The target is a DNA-binding protein, with the sequence: MTVNRKELARRIAHTGGYNIGDVERILEIYEDVVVTALLSGEEIKHGKLHKIILQELPVKKAFDGLNKKYFVREAKRVPKYKPLTRITDIELPAKEE

The starting antibody Fv, numbered sequentially along its heavy chain (HC) and light chain (LC), is: VH: QVQLQQSGAELVKPGASVKLSCKASGYTFIMYGIYWVKQRPGQGLEWIGEIGILFDIKNFNEKFKSKATLTVDKSSSTAYMQLSSLTSEDSAVYYCTRVGGEDYWGQGTLVTVSA VL: DIQMTQSPASLSVSVGETVTITCRASENINGYLAWYQQKQGKSPQLLVYAADNLADGVPSRFSGSGSGTQYSLKINSLQSEDFGSYYCQHEYRFPPTFGGGTKLEIK

Here is the predicted structure of the unmutated complex.
Amino acid sequence: MTVNRKELARRIAHTGGYNIGDVERILEIYEDVVVTALLSGEEIKHGKLHKIILQELPVKKAFDGLNKKYFVREAKRVPKYKPLTRITDIELPAKEE
Amino acid sequence: QVQLQQSGAELVKPGASVKLSCKASGYTFIMYGIYWVKQRPGQGLEWIGEIGILFDIKNFNEKFKSKATLTVDKSSSTAYMQLSSLTSEDSAVYYCTRVGGEDYWGQGTLVTVSA
Amino acid sequence: DIQMTQSPASLSVSVGETVTITCRASENINGYLAWYQQKQGKSPQLLVYAADNLADGVPSRFSGSGSGTQYSLKINSLQSEDFGSYYCQHEYRFPPTFGGGTKLEIK
């Protein structure tokens, strides 16, 4: 079973006694809030599950094959996921045959 | 091997109360909800109410709000439903159900209200 | 409360036929719809969750579909073990009400 946003909302709602519709709306807002924070140059730390950092990519000389010229790709920052202890501590037994 | 083991059949008189039990095993009890369902012969399924165990939050179908009381004993992983002021309309099979992952249903408890 | 209108109430069909059961919600339930099968004298069992996802161990001849207020359960090539009652249930908000049920009988 793959746990998607709808199933996460269902599980959170039943664990806490909340309306599923409200929880799904909150999770949708969470997605937008995270993206907006990253676009503002901020990083995310979600408890002990994970963080999202902004990784520097340096200035790079690159080749444009279409125009047969070198160009300079500007430095930029890209998001990168980093797992934290609640994830890195997970060990499961091997799958049964 | 999730299991929900419900208490045995009840034969009760009108006006009395009955307390049904639902013992859970094979999973982390507080991380799931338990709800209760009524099924009369020849009728469909009626949702009675649910308890979100972690924070002890209860939600009821308005039809059953004054009829049913939901509690849990976390130490024994057991959920309870008490039905009060019984009438013949309360004669039914009652199921407990674990929700918030794969659903698991108890085997049902028959309640018969008879003078 | 959100009312679930399920149809038909009963069907008489033969093994090998294809059947479709429908469920209409009085409000948008955003795909939070489950289908249950109940055999005579047994507890209900989950067939489909979130409108179109098969529960573990459910044969692929079962499928769910729908969105908004309109949902369907389809059973292709009906088998003898498929006879019984079927219920939809929304889980969008409290109370998560059931449809009236569909009794599927041997013709």

All structures and outcomes here are computed predictions, and none has been tested by experiment.

The first trial, HC Y32F, leaves predicted affinity essentially unchanged. This CDR-H1 tyrosine only grazes target H14 and T15, and phenylalanine does the same. The hydroxyl apparently has little to do here, and the starting design remains the running best.

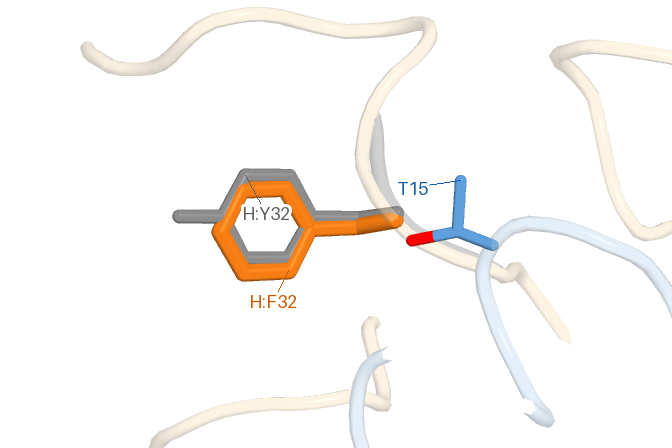
HC Y32F beside target T15, with the old side chain in gray, the new one in orange and target residues in blue. In every panel, a dashed line is a polar contact in that particular model; some don't hold up in repeat predictions, and the text doesn't count them.

LC F94P gives a predicted loss. In CDR-L3, F94 lies against the target loop G17, Y18 and N19, and its backbone hydrogen-bonds to N19. With proline, the complex cannot be modelled with confidence. Proline has neither a broad aromatic face nor a backbone NH, and either absence could matter, so F94 stays.

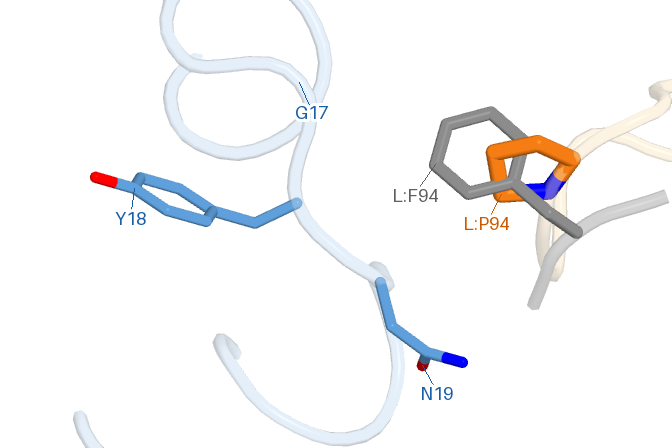
LC F94P with target G17, Y18 and N19.

With LC Y92F, the score is about level. Y92 rests on target G21 and forms a backbone-to-backbone hydrogen bond with it. Phenylalanine keeps both contacts and adds a backbone bond to target I20. These interactions need no hydroxyl, which may be why the rings are interchangeable. Tyrosine is retained.

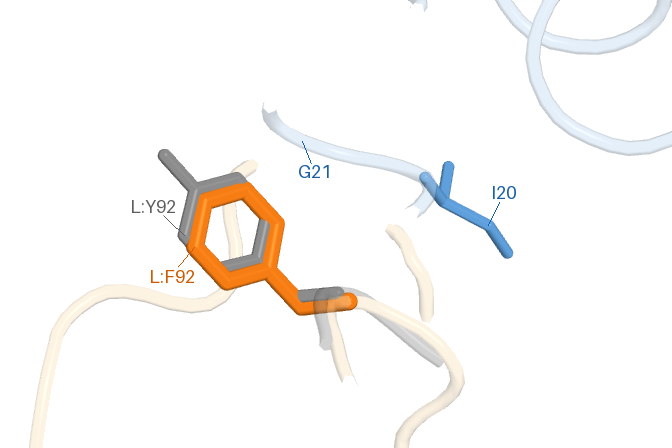
LC Y92F with target I20 and G21.

Predicted affinity is higher with HC I57R. Isoleucine at this CDR-H2 position packs only against target G17, whereas arginine lies along G16 and Y18 and hydrogen-bonds to the G17 backbone. Glycines leave the main chain accessible, and a long, flexible side chain can follow it. The wider coverage is a plausible source of the gain, and this variant becomes the running best.

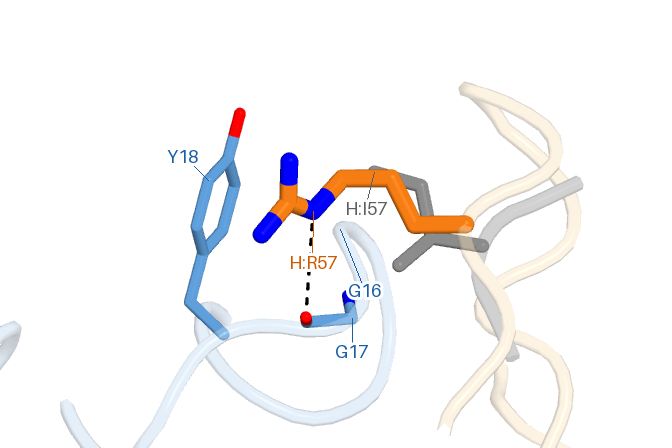
HC I57R with target G16, G17 and Y18.

HC G52L is far inferior by the score. G52, also in CDR-H2, makes glancing contact with target H14 through G17, and the leucine variant has no reliable pose. The likely reason is lack of room: a glycine with few contacts may be what lets two backbones approach each other. The substitution is dropped.

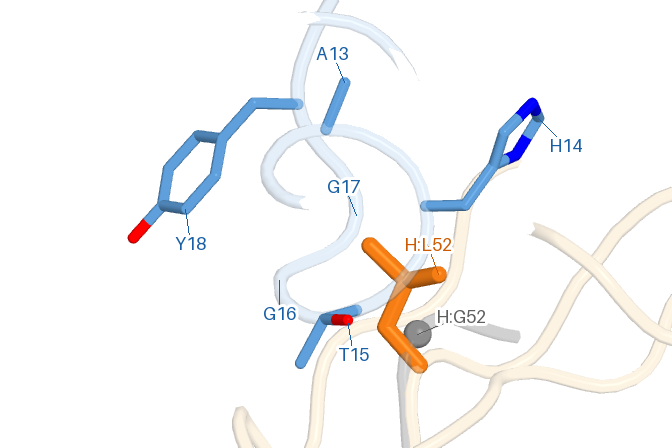
HC G52L laid onto the earlier design's pose, with target A13 through Y18.

HC F55Y brings no appreciable predicted change. In the running best, this CDR-H2 phenylalanine leans on target Y18, while tyrosine only brushes G16. Giving up that packing costs little, which suggests a peripheral role. F55 is kept.

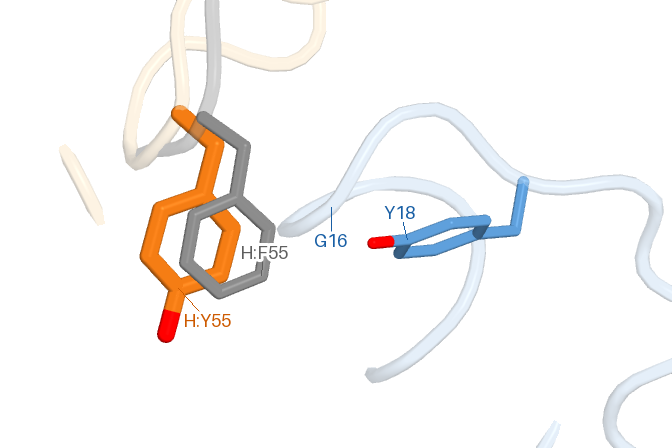
HC F55Y with target G16 and Y18.

Next door, HC L54Y produces a large predicted gain. Leucine packs against target T15, near the end of a helix. Tyrosine preserves the packing and adds a hydrogen bond between its own backbone and that of T15. Since the new bond does not involve the hydroxyl, the ring may help by seating CDR-H2 more snugly. The running best now carries HC Y54 and R57.

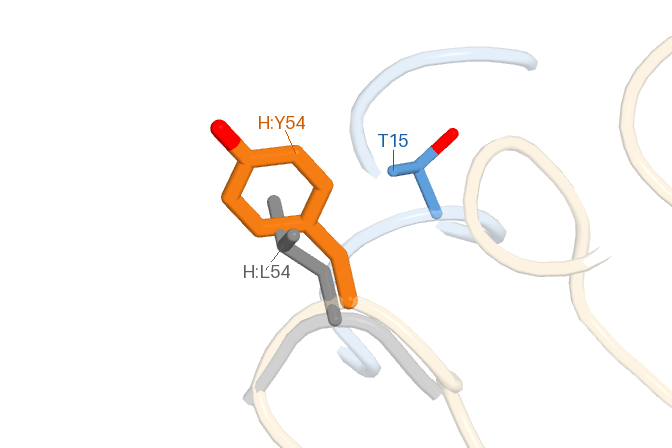
HC L54Y with target T15.

For HC G100P, predicted affinity is lower. The CDR-H3 glycine only skims target R10, R11 and H14, and proline packs against R11 and H14. However, target R10 loses its hydrogen bond to the HC G101 backbone and its salt bridge with HC D103, pairing with HC E102 instead. Proline's restricted backbone probably reshapes the loop at a cost that the added packing does not repay, and G100 stays.

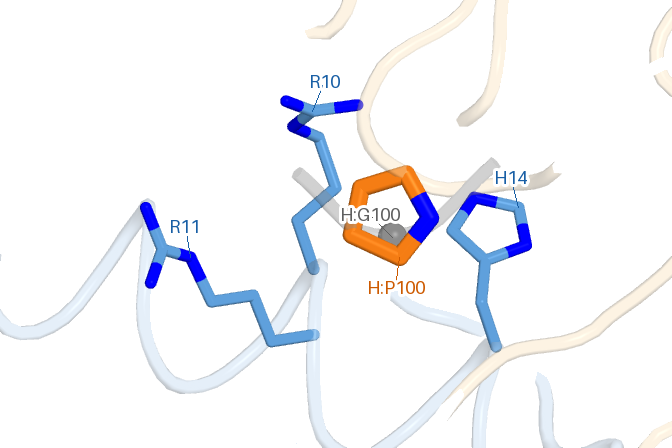
HC G100P with target R10, R11 and H14.

LC N30Y scores much like the running best. In CDR-L1, N30 hydrogen-bonds to target K6 through its backbone and to target E24 through its side chain. Tyrosine keeps only the backbone bond. The bond to E24 thus seems dispensable, perhaps because LC Y32 also supplies one. The substitution is not carried forward.

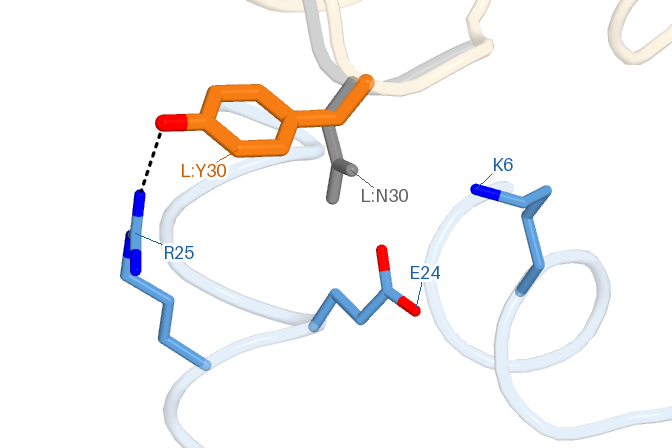
LC N30Y with target K6, E24 and R25.

A large predicted loss follows HC G33Q. This CDR-H1 glycine makes a backbone-to-backbone hydrogen bond with target H14, and with glutamine no dependable pose emerges. Such a bond needs the main chains close together, so a side chain here probably gets in the way, even a polar one. Glycine is retained.

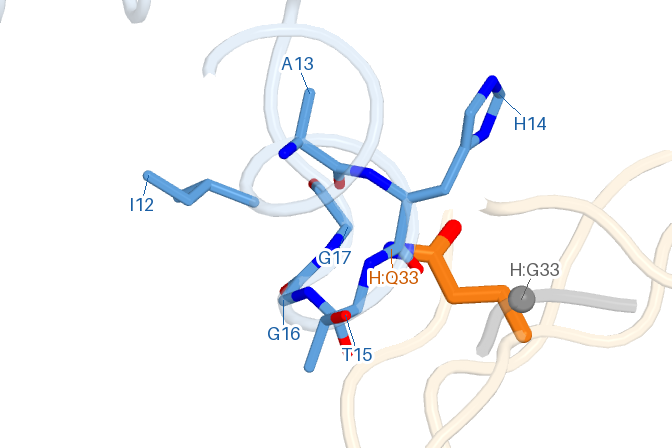
HC G33Q laid onto the earlier design's pose, with target I12 through G17.

The combination HC G33L + HC G52Y + HC V99I + LC N30K is far inferior by the score. The original HC residues all meet target H14: G33 bonds to its backbone, G52 skirts it and V99 packs against it. LC N30 bonds to target K6 and E24. The variant cannot be placed confidently, so its contacts are unknown. Crowding at the two glycines would fit their single-substitution results, but this trial cannot judge HC I99 or LC K30 separately. None of the four is kept.

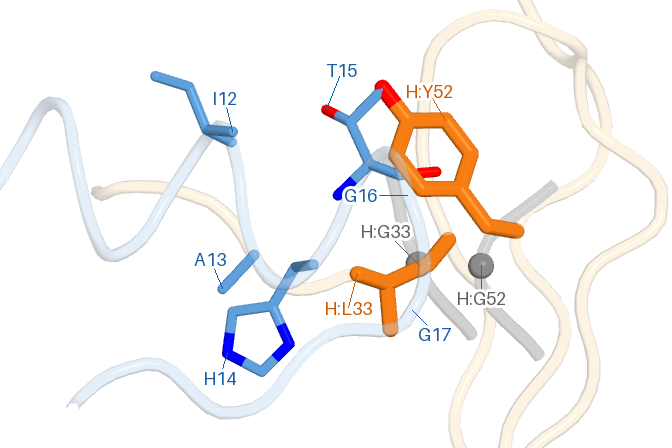
HC G52Y and HC G33L laid onto the earlier design's pose, with target I12 through G17.

LC F94T lowers predicted affinity. Threonine only grazes target N19, giving up phenylalanine's packing along G17 to N19 and its backbone hydrogen bond. Elsewhere, HC Y35 gains packing on target H14, but the bonds from HC E50 to H14 and from LC Y92 to target I20 disappear. Threonine has a backbone NH and, like proline, still loses, which points to the large ring as the useful feature. F94 remains.

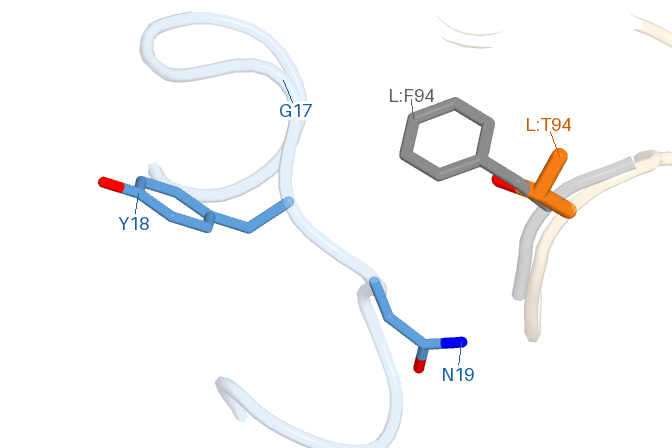
LC F94T with target G17, Y18 and N19.

Predicted affinity is much lower for HC Y32N + HC G100P + HC G101R + LC Y32M. HC N32 stays as marginal as the tyrosine it replaces, and HC P100 packs against target R10, R11 and H14. HC R101 lacks glycine's backbone bond to R10 and brings a positive charge near R11. LC Y32 packs on target K6, I20 and E24 and hydrogen-bonds to E24, whereas methionine keeps only the I20 contact.

Target R10 again trades HC D103 for HC E102, and the bonds from LC E91 to target H14 and LC Y92 to target I20 are lost. Repulsion, reduced aromatic packing and the proline may all contribute, and the whole set is discarded.

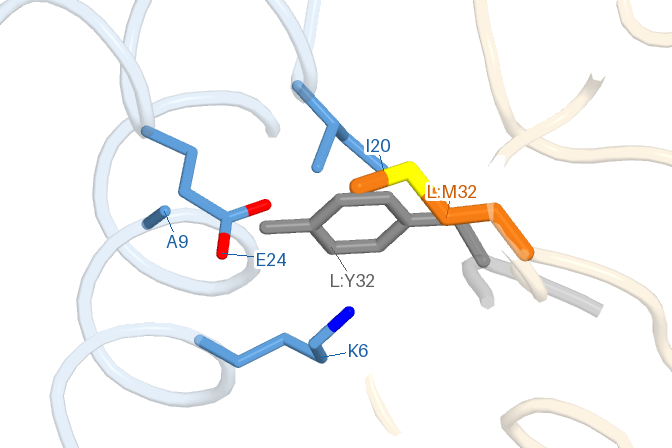
LC Y32M with target K6, A9, I20 and E24.

HC D56G + HC D103T + LC R93Y + LC P96A is superior by the score. The clearest change is in CDR-L3, where R93 packs only on target N19. Tyrosine packs on N19 and G21 and hydrogen-bonds to target D22 and R25. Its hydroxyl can both donate and accept, which suits a patch with charges of both signs.

HC 56 and LC 96 have no lasting target contact before or after, and HC T103 gives up the salt bridge with target R10. Meanwhile, LC Y32 adds packing on R10 and a bond to the target K6 backbone, and HC R57 exchanges a bond to the target G16 backbone for packing on G17. LC Y93 is an attractive explanation, but its effect is not isolated. All four substitutions enter the running best.

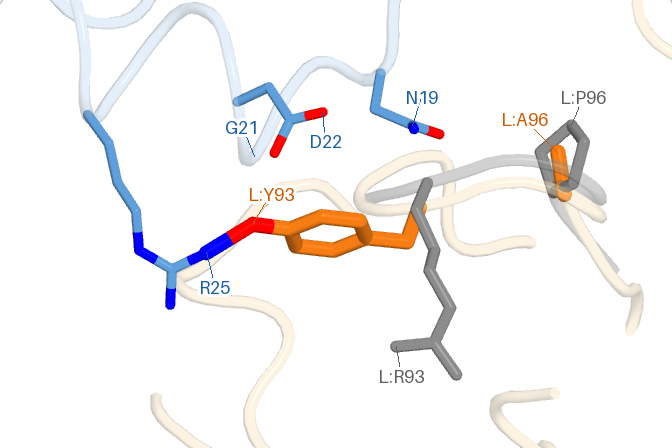
LC R93Y and LC P96A with target N19, G21, D22 and R25.

HC Y54L + HC R57I + HC T103S + LC Y93R results in a large predicted loss. Three of these restore starting residues. HC L54 still packs on target T15 but loses the backbone bond. HC I57 touches target G17 and Y18 without the G16 contact or the hydrogen bond to G17. LC R93 keeps only its packing on target N19, and neighboring LC Y92 loses packing on target I20 and a bond to E24. HC 103 has no steady contact as either threonine or serine. The result agrees with the earlier gains, though it cannot apportion the loss, and the running best stands.

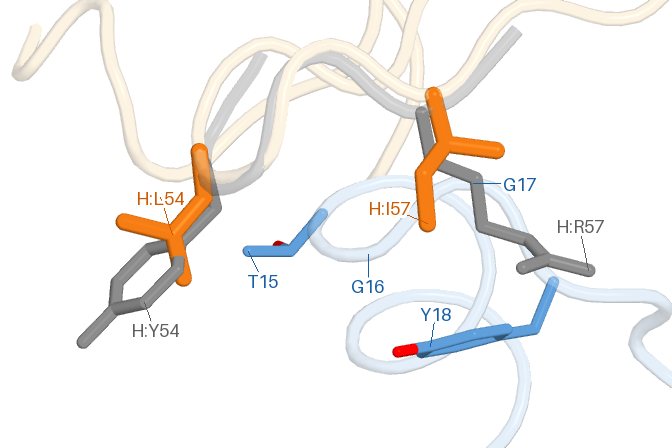
HC R57I and HC Y54L with target T15, G16, G17 and Y18.

HC R57L leaves predicted affinity about where it was. Leucine packs against target G17 and Y18 but lacks arginine's G16 contact and hydrogen bond to G17. In possible compensation, HC I53 gains a backbone bond to target T15, and LC E91 packs on target H14. Arginine's charge and hydrogen bond therefore appear unnecessary in this background, although R57 is kept.

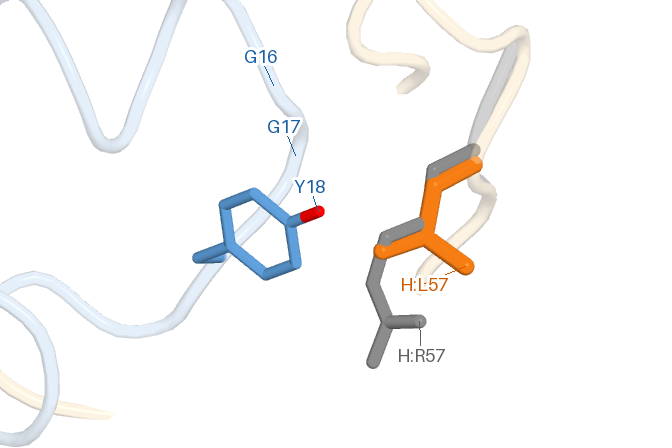
HC R57L with target G16, G17 and Y18.

With HC G101N, there is neither a clear predicted gain nor a loss. Asparagine preserves the backbone bond to target R10 and adds a hydrogen bond to target R11. This position evidently has room for a neutral polar side chain, but the contacts do not explain why the extra bond brings no benefit. G101 stays.

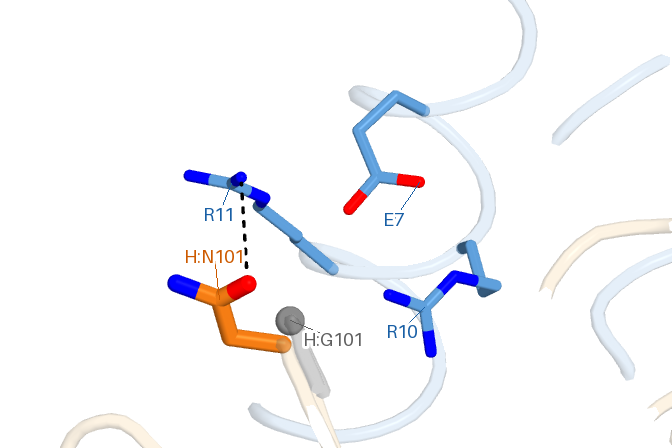
HC G101N with target E7, R10 and R11.

The overall best design carries HC L54Y + HC D56G + HC I57R + HC D103T + LC R93Y + LC P96A. Its predicted affinity is far higher than that of the starting design, and its interface is modelled with moderate confidence.

Its sequence is: VH: QVQLQQSGAELVKPGASVKLSCKASGYTFIMYGIYWVKQRPGQGLEWIGEIGIYFGRKNFNEKFKSKATLTVDKSSSTAYMQLSSLTSEDSAVYYCTRVGGETYWGQGTLVTVSA VL: DIQMTQSPASLSVSVGETVTITCRASENINGYLAWYQQKQGKSPQLLVYAADNLADGVPSRFSGSGSGTQYSLKINSLQSEDFGSYYCQHEYYFPATFGGGTKLEIK

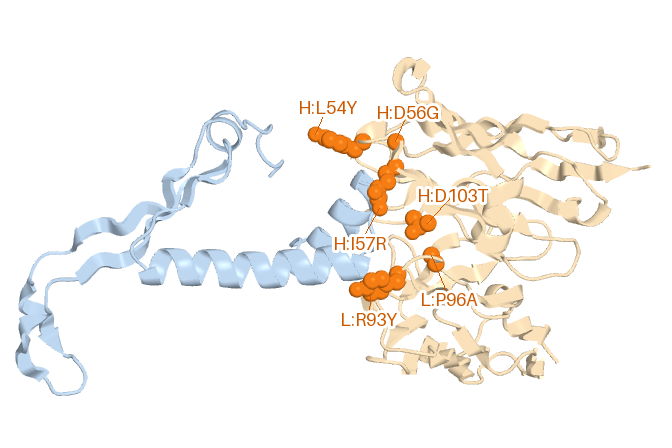
The whole final complex, with the target in pale blue, the binder in pale orange and side chains that differ from the start as orange spheres.

Against this target, the predictions favor a close fit along H14 through N19. That means glycine at HC 33 and 52, tyrosine at HC 54 against target T15, and a large ring such as phenylalanine at LC 94 over the target loop. HC 57 does well with arginine along that loop, and leucine serves equally in the improved design. Target H14 is held by hydrogen bonds from HC E50 and LC E91 and by packing from HC Y35 and V99, though none of these is tested alone.

On the light-chain side, the predictions favor an aromatic residue at LC 92 over target G21 and, on evidence from combined substitutions only, tyrosines at LC 93 near target D22 and R25 and at LC 32 near target K6, I20 and E24. In the best design, target R10 pairs with LC E91 and the HC 101 backbone, without a salt bridge from HC 103. The changes to avoid are bulky side chains at HC 33 and 52, loss of the ring at LC 94, proline at HC 100 and, less certainly, a positive charge at HC 101 beside target R11.